Client: My target is a bacterial DUF4202 domain-containing protein: MAKNRFEKTIASFDAINAEDPHKEVIDGKEVPKELVYGHRMTGMLLDFEPEASETLRLAARCQHIKRWEIPREDYPMDRKGYLLWRTKLKKFHGELAGKLMKEHGYDDDDIQKVDDLLNKRRLKTDPETQALEDVVCLVFLKYYFDDFIAKHRDEEGKLVDIVQKTWRKMSEKGHQAALAMSHSDEALGIVQKALA
The starting design is an 81-residue minibinder: GWGIEEDMFADAQGEGEDLLNELFDLLYDSIEQGKTPKEATEAARKLVYANGVKDFKEFFEIFLEASKINDKETYKSYMLN

Predicted starting complex, target first:
Amino acid sequence: MAKNRFEKTIASFDAINAEDPHKEVIDGKEVPKELVYGHRMTGMLLDFEPEASETLRLAARCQHIKRWEIPREDYPMDRKGYLLWRTKLKKFHGELAGKLMKEHGYDDDDIQKVDDLLNKRRLKTDPETQALEDVVCLVFLKYYFDDFIAKHRDEEGKLVDIVQKTWRKMSEKGHQAALAMSHSDEALGIVQKALA
Amino acid sequence: GWGIEEDMFADAQGEGEDLLNELFDLLYDSIEQGKTPKEATEAARKLVYANGVKDFKEFFEIFLEASKINDKETYKSYMLN
Repeated sequence: MAKNRFEKTIASFDAINAEDPHKEVIDGKEVPKELVYGHRMTGMLLDFEPEASETLRLAARCQHIKRWEIPREDYPMDRKGYLLWRTKLKKFHGELAGKLMKEHGYDDDDIQKVDDLLNKRRLKTDPETQALEDVVCLVFLKYYFDDFIAKHRDEEGKLVDIVQKTWRKMSEKGHQAALAMSHSDEALGIVQKALA
Repeated sequence: GWGIEEDMFADAQGEGEDLLNELFDLLYDSIEQGKTPKEATEAARKLVYANGVKDFKEFFEIFLEASKINDKETYKSYMLN
């Protein structure tokens, strides 16, 4: 048997994200950004939660599925537009993931669990929803923060504030994982200021 | 400037987004429990104010626009109280 339903579903997520027109350069090769993001989320989740459930592993891989389909610029550049855009994205990711899961034989309960995770349902009381939030924050800190620093180096107050806000979203387990990972010297300096 | 990194950062900074997610939880629980739109709106008002948001009407209208509920005008009528 070449693939089970989980592997087939993951392959479907990856096939969509392989079409991302936005690229990231890794080891001299251009790769689709959302495909890379899905791989980074899976890797971080398994490091963070080695016993992660099947539905949590599905949610991590597809958390950004086809994100470029709903661009930020289609919404007003203010707080209302941002919140509407974020809500539309989460609904879209859950709906697309659910469609693909159904095509590969997942039942409505599994589809609902993934939809709930992607829409951050019951974040304060569901440990899996919190774990996914932790993984999002850890992926940002590990893979995306250095580039953000480079773009905003003259805005140190913003960089410190952003780390403080990110930290407040994380569980204590998430905090320990963030402190245990490697940071660039510049990122570490900002993190230390944010936590002082 | 708006790459995937910026989207990730904005996601991490979405304090208003967390409150929207809590409002969705509250709405779904209210409907499941058979609560009226008035009861649900009063609970939403308490939740929003407890999170330090001073303009309930503005924030609740954003929530209603983001939702797919059929009775938006009824909920809007109770947010003025």
How does it sit?

Consultant: On binder helix 1, Met8 and Phe9 rest against target Phe140 and Phe148. Helix 2 presents acidic side chains to target Arg86, Lys90, Arg121, Arg122 and Lys124, while helix 4 lies along target Arg79 to Lys91. All structures and binding effects here are computed, not measured, and may be mistaken.

Client: Taking that as the baseline, which binds more tightly, it or the Asp25→Glu variant?

Consultant: The baseline, by a large predicted margin. The longer helix 2 side chain still meets target Arg121 and Arg122, but its salt bridge to Arg121 goes and the binder shifts. The extra length may fit poorly.

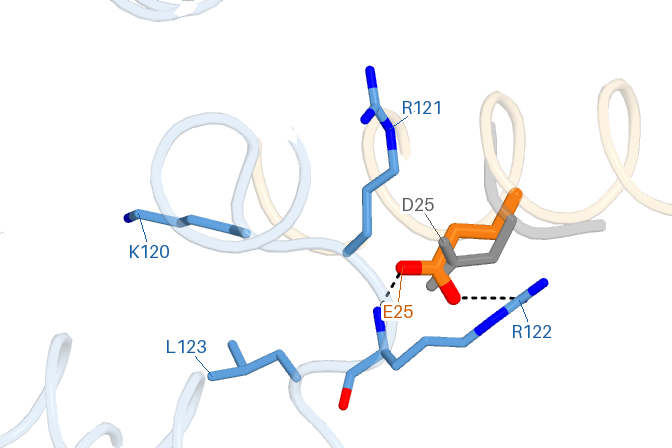
Asp25→Glu beside target Arg121 and Arg122, with the old side chain gray, the new one orange and target residues blue. Throughout, dashed lines are the polar contacts of just the one model drawn; the description keeps to bonds found in a majority of the models.

Client: Does Glu5→Asp bind less or more avidly?

Consultant: About equally, as modelled, so the baseline stays. This helix 1 glutamate only grazes target Lys151, so little seems lost when aspartate finds no steady partner.

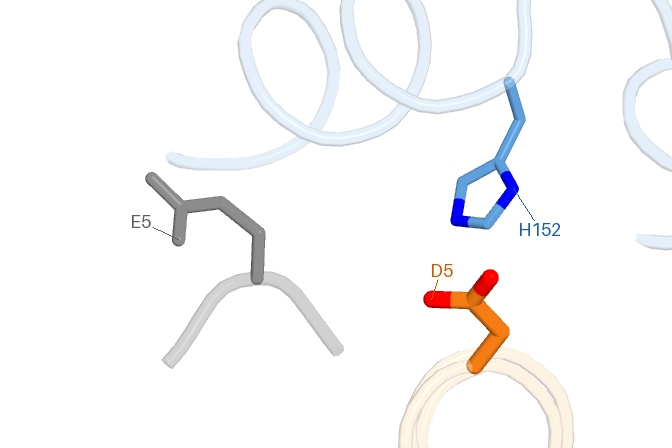
Glu5→Asp near target His152, with the old binder laid onto the new pose.

Client: Does Glu17→Arg + Phe59→Leu + Ile62→Thr gain or lose affinity?

Consultant: It loses predicted affinity. On helix 2, Arg17 pairs with target Glu133, but salt bridges to target Arg86 and Lys90 give way to like-charge encounters. The smaller helix 4 residues slide from target Arg79 and Lys80 toward Leu84. Either repulsion or repacking could be responsible.

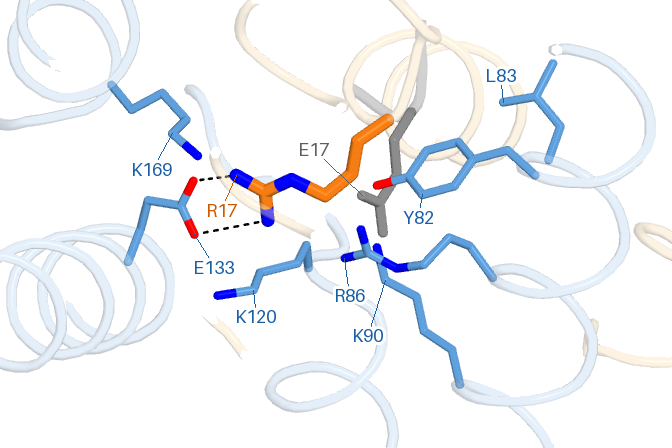
Glu17→Arg among target Arg86, Lys90 and Glu133.

Client: Does Phe9→Asn + Ala10→Leu + Gln13→Arg make a weaker binder?

Consultant: No, computed binding is about unchanged, and the baseline stays. Along helix 1, position 9 leaves target Phe148, position 10 loosens against target Tyr82, and position 13 remains unengaged. Those contacts may be dispensable, or the shifted pose may compensate.

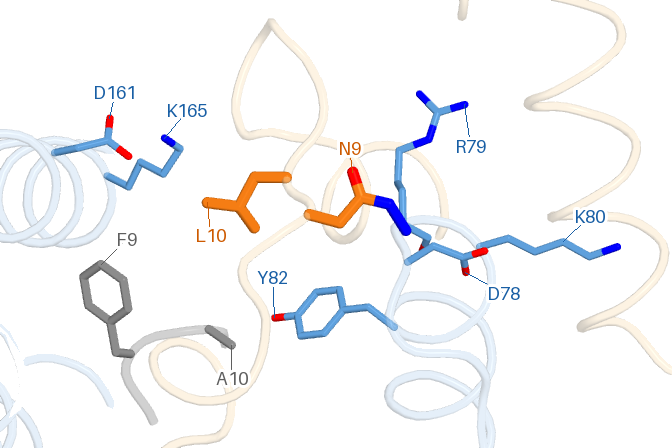
Phe9→Asn + Ala10→Leu near target Arg79 and Tyr82, with the old binder laid onto the new pose.

Client: How's binding affected by Asn21→Glu?

Consultant: Negatively, in the prediction. This lightly engaged helix 2 position gains a salt bridge to target Lys90, but the binder moves and its Tyr28 leaves target Arg121. The rearrangement may outweigh the new attraction.

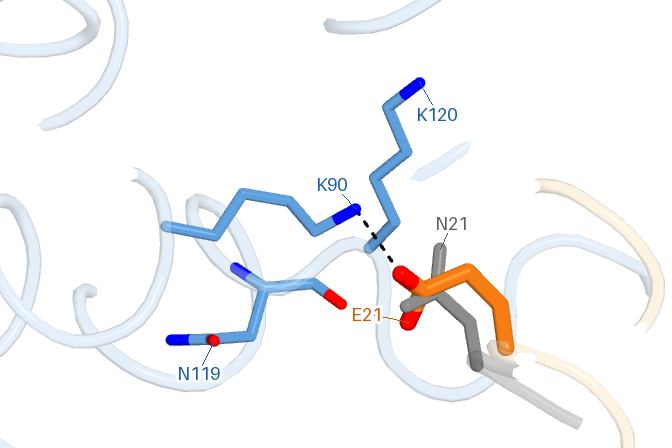
Asn21→Glu beside target Lys90 and Lys120.

Client: Compare Glu22→Met with the baseline: which binds more tightly?

Consultant: The variant is predicted to, and becomes the baseline. Helix 2 gives up salt bridges to target Lys124 and Arg121, but in the shifted pose binder Trp2 settles against target Arg72 and Trp85, and binder Ile4 against target Tyr37. Methionine itself only brushes Lys124, so the benefit looks indirect.

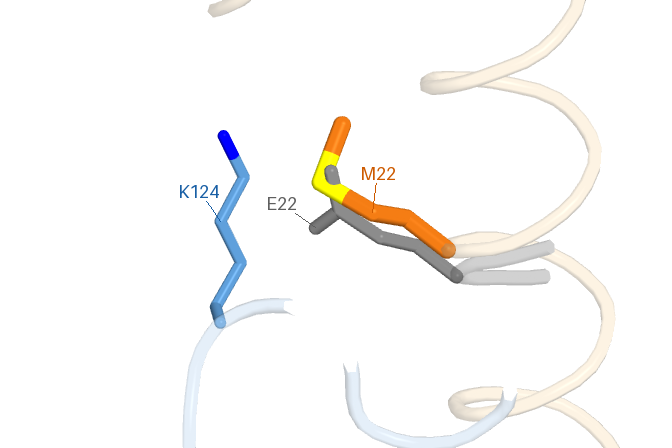
Glu22→Met beside target Lys124.

Client: Would Glu15→Met bind less or more avidly?

Consultant: More avidly, as modelled, so it joins the baseline. This loop glutamate hardly reaches target Lys165, whereas methionine lies against target Arg79 and Tyr82, with a backbone hydrogen bond to Arg79. A flexible nonpolar chain plausibly suits the aromatic ring and arginine's hydrocarbon stem.

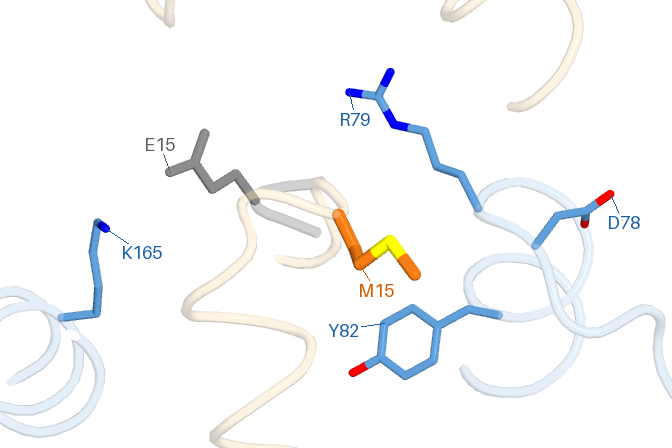
Glu15→Met with target Arg79, Tyr82 and Lys165.

Client: Explain whether Phe59→Ile gains or loses affinity.

Consultant: It is expected to lose affinity. On helix 4, phenylalanine covers target Arg79 and Leu83, which isoleucine scarcely touches. The ring's reach probably matters.

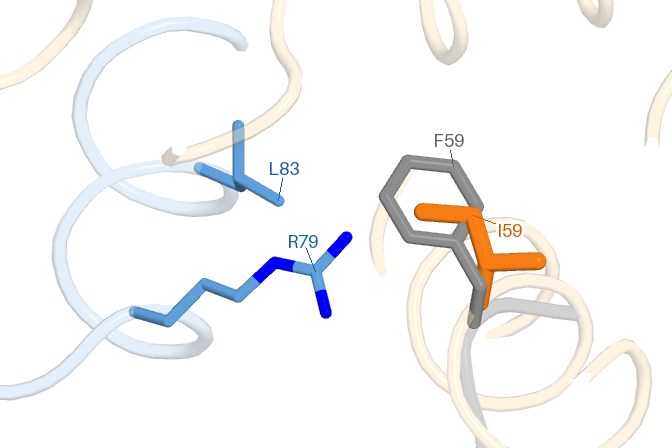
Phe59→Ile beside target Arg79 and Leu83.

Client: Does Met8→Asn weaken binding?

Consultant: Yes, by prediction. Methionine extends from helix 1 into a largely nonpolar patch formed by target Cys137, Phe140, Ile162 and Thr166. Asparagine holds no lasting contact, presumably being too short and polar.

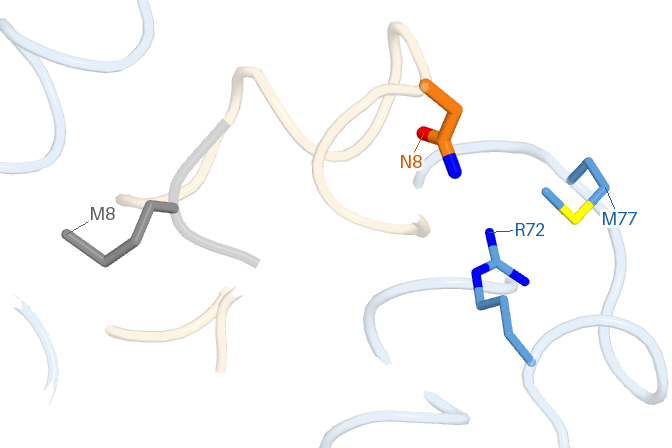
Met8→Asn with target Arg72 and Met77, the old binder laid onto the new pose.

Client: What does Gly14→Asp do to binding?

Consultant: The computed effect is negative. The loop position goes from skimming target Arg79 to forming a salt bridge with it, but neighbouring binder Met15 comes off target Arg79 and Tyr82. The charge pair seems to displace more useful packing.

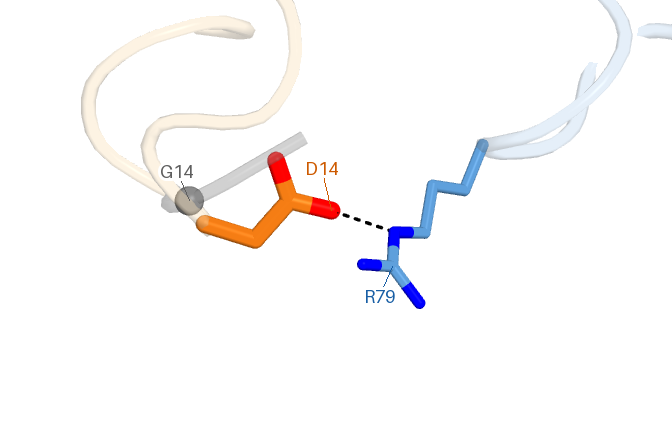
Gly14→Asp beside target Arg79.

Client: Which binds more tightly, Met22→Ser + Asn70→Arg + Lys72→Pro or the baseline?

Consultant: The variant, in the prediction, and all three replacements carry forward. Ser22 eases off target Lys124, Arg70 on helix 4 loses a backbone hydrogen bond to target Lys91, and Pro72 on helix 5 just reaches that lysine. Meanwhile binder Ile69 gains a backbone hydrogen bond to Lys91, and binder Tyr28 returns to target Arg121. The gain may be indirect, and no single replacement can be credited.

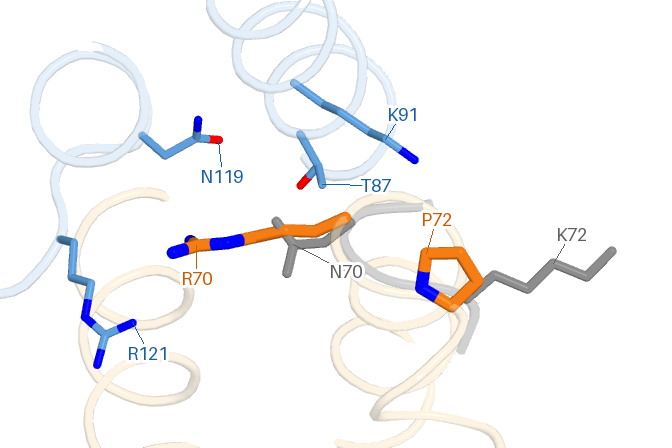
Asn70→Arg + Lys72→Pro near target Thr87, Lys91 and Arg121.

Client: Is the Glu17→Phe variant less or more avid?

Consultant: About equally avid, as computed, so it isn't adopted. Salt bridges to target Arg86, Lys90 and Lys120 are exchanged for ring packing on Leu83, Arg86 and Lys90, apparently an even trade.

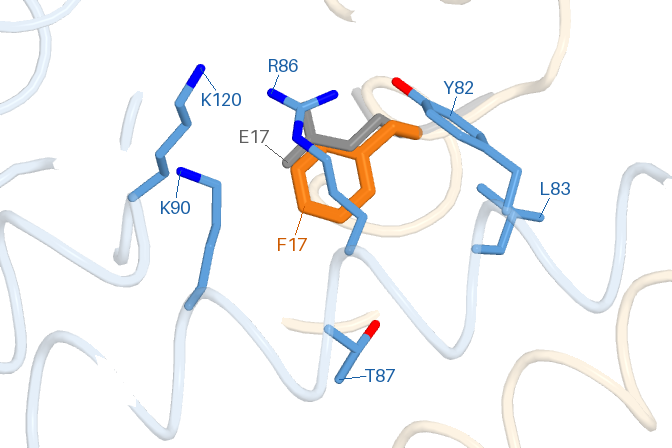
Glu17→Phe among target Leu83, Arg86 and Lys90.

Client: Is affinity gained or lost with Gly3→Asp?

Consultant: Predicted affinity is lost. This loop glycine sits lightly by target Arg67, while aspartate forms a salt bridge with target Lys151. That doesn't explain the decline, though glycine's backbone freedom may matter.

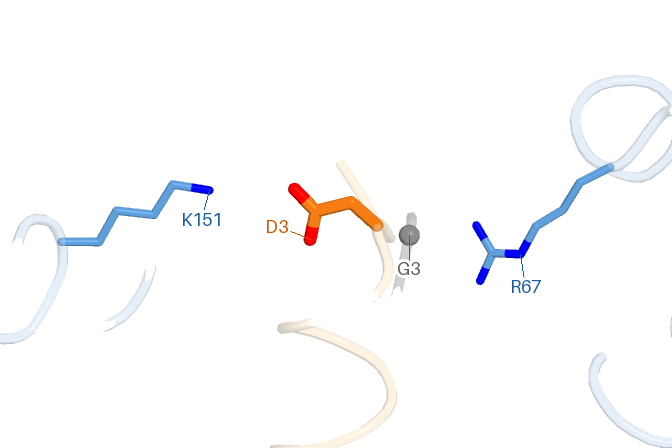
Gly3→Asp with target Arg67 and Lys151.

Client: Is Trp2→Glu + Glu6→Asp + Ala12→Asp a weaker binder?

Consultant: Yes, it is modelled as weaker. The loop tryptophan spans target Arg72, Met77, Tyr82 and Trp85, and glutamate keeps none of that. On helix 1, Asp6 picks up target Tyr82 and Trp85, while position 12 moves from target Ile162 and Lys165 to Arg79. Losing the broad ring is a plausible cause, but isn't isolated.

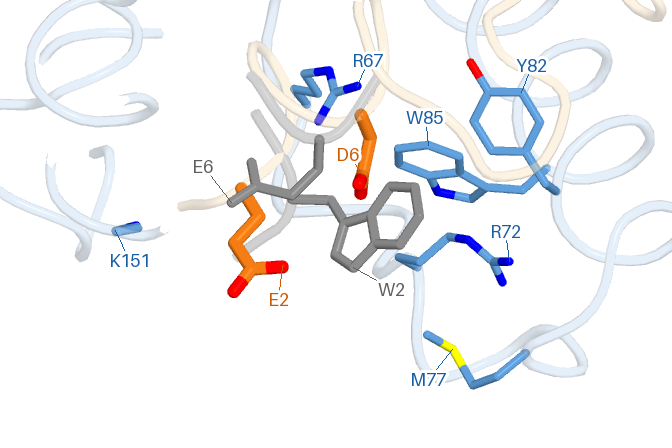
Trp2→Glu + Glu6→Asp near target Arg72, Met77, Tyr82 and Trp85.

Client: How's binding affected by Ala12→Ser + Glu65→Ala + Arg70→Lys?

Consultant: Very negatively, according to the prediction. Ser12 keeps alanine's contacts, but Ala65 loses the salt bridge to target Lys80 and the packing on Leu84, and Lys70 has no steady partner. Binder Ile69 also leaves target Leu84, Thr87 and Lys88, suggesting that helix 4 loosens.

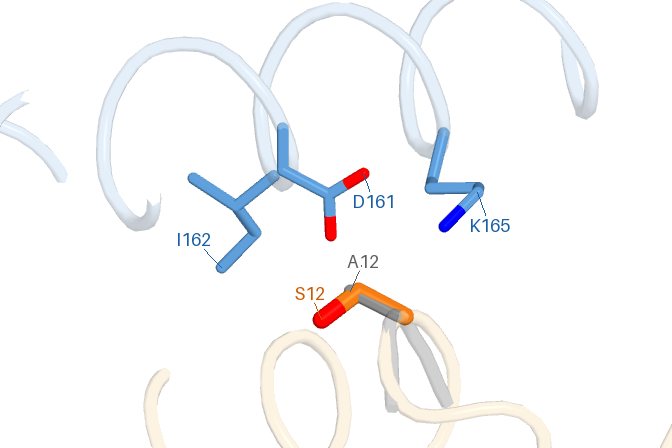
Ala12→Ser beside target Ile162 and Lys165.

Client: Does Asp7→Glu + Asp11→Glu + Asp25→Tyr bind less or more avidly?

Consultant: Less avidly, as computed. On helix 1, Glu7 keeps its salt bridge to target Arg67 and adds one to Arg86, but Glu11 loses aspartate's links to target Tyr82, Arg86 and Lys169. Tyr25 trades a hydrogen bond to the backbone of target Arg122 for packing on Lys124 and Thr125. Short acids may fit positions 11 and 25 better.

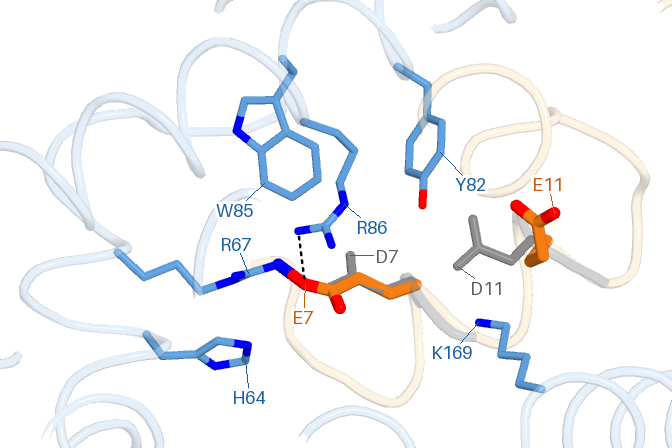
Asp7→Glu + Asp11→Glu among target Arg67, Tyr82, Arg86 and Lys169.

Client: Does Ala12→Gly gain or lose affinity?

Consultant: It loses predicted affinity. Alanine nestles against target Ile162 and Lys165, whereas glycine only grazes Lys165. The pose shifts, and binder Trp2 leaves target Arg72 and Met77. The methyl group probably supplies both packing and helix stability.

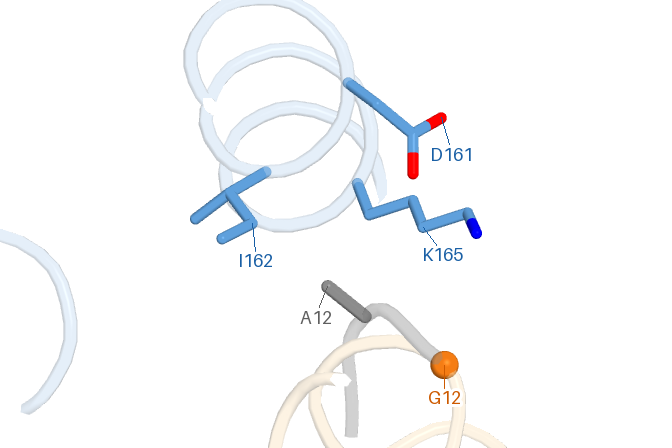
Ala12→Gly beside target Asp161, Ile162 and Lys165.

Client: Which design is best overall?

Consultant: The one carrying Glu15→Met + Glu22→Ser + Asn70→Arg + Lys72→Pro. It is predicted to bind far better than the start, with a confidently modelled interface: GWGIEEDMFADAQGMGEDLLNSLFDLLYDSIEQGKTPKEATEAARKLVYANGVKDFKEFFEIFLEASKIRDPETYKSYMLN

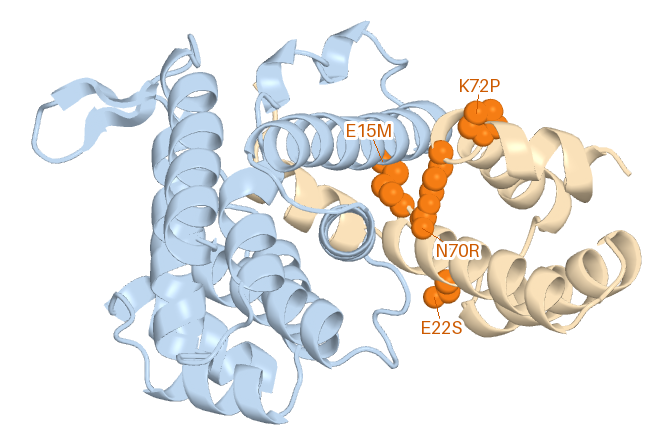
The final complex, with the target pale blue, the binder pale orange and side chains that differ from the start as orange spheres.

Client: So what does this target want from a binder?

Consultant: The predictions favor nonpolar packing within a positively charged surface. On the binder, that means a long nonpolar side chain at position 8 for the patch around target Phe140, alanine at 12 against target Ile162, methionine at 15 against target Arg79 and Tyr82, and an aromatic ring at 59 over target Arg79 and Leu83. They also favor the short aspartate at 25, by the backbone of target Arg122. Combined replacements suggest, less firmly, keeping binder Trp2, Asp11 and Glu65, along with Ile69's packing. Position 17 accepts glutamate or phenylalanine, and position 22 needs no salt bridge.

Avoid shrinking the packing residues or adding acids merely because the target is basic. At binder positions 3, 14 and 21, each new acid forms a salt bridge, yet predicted binding falls.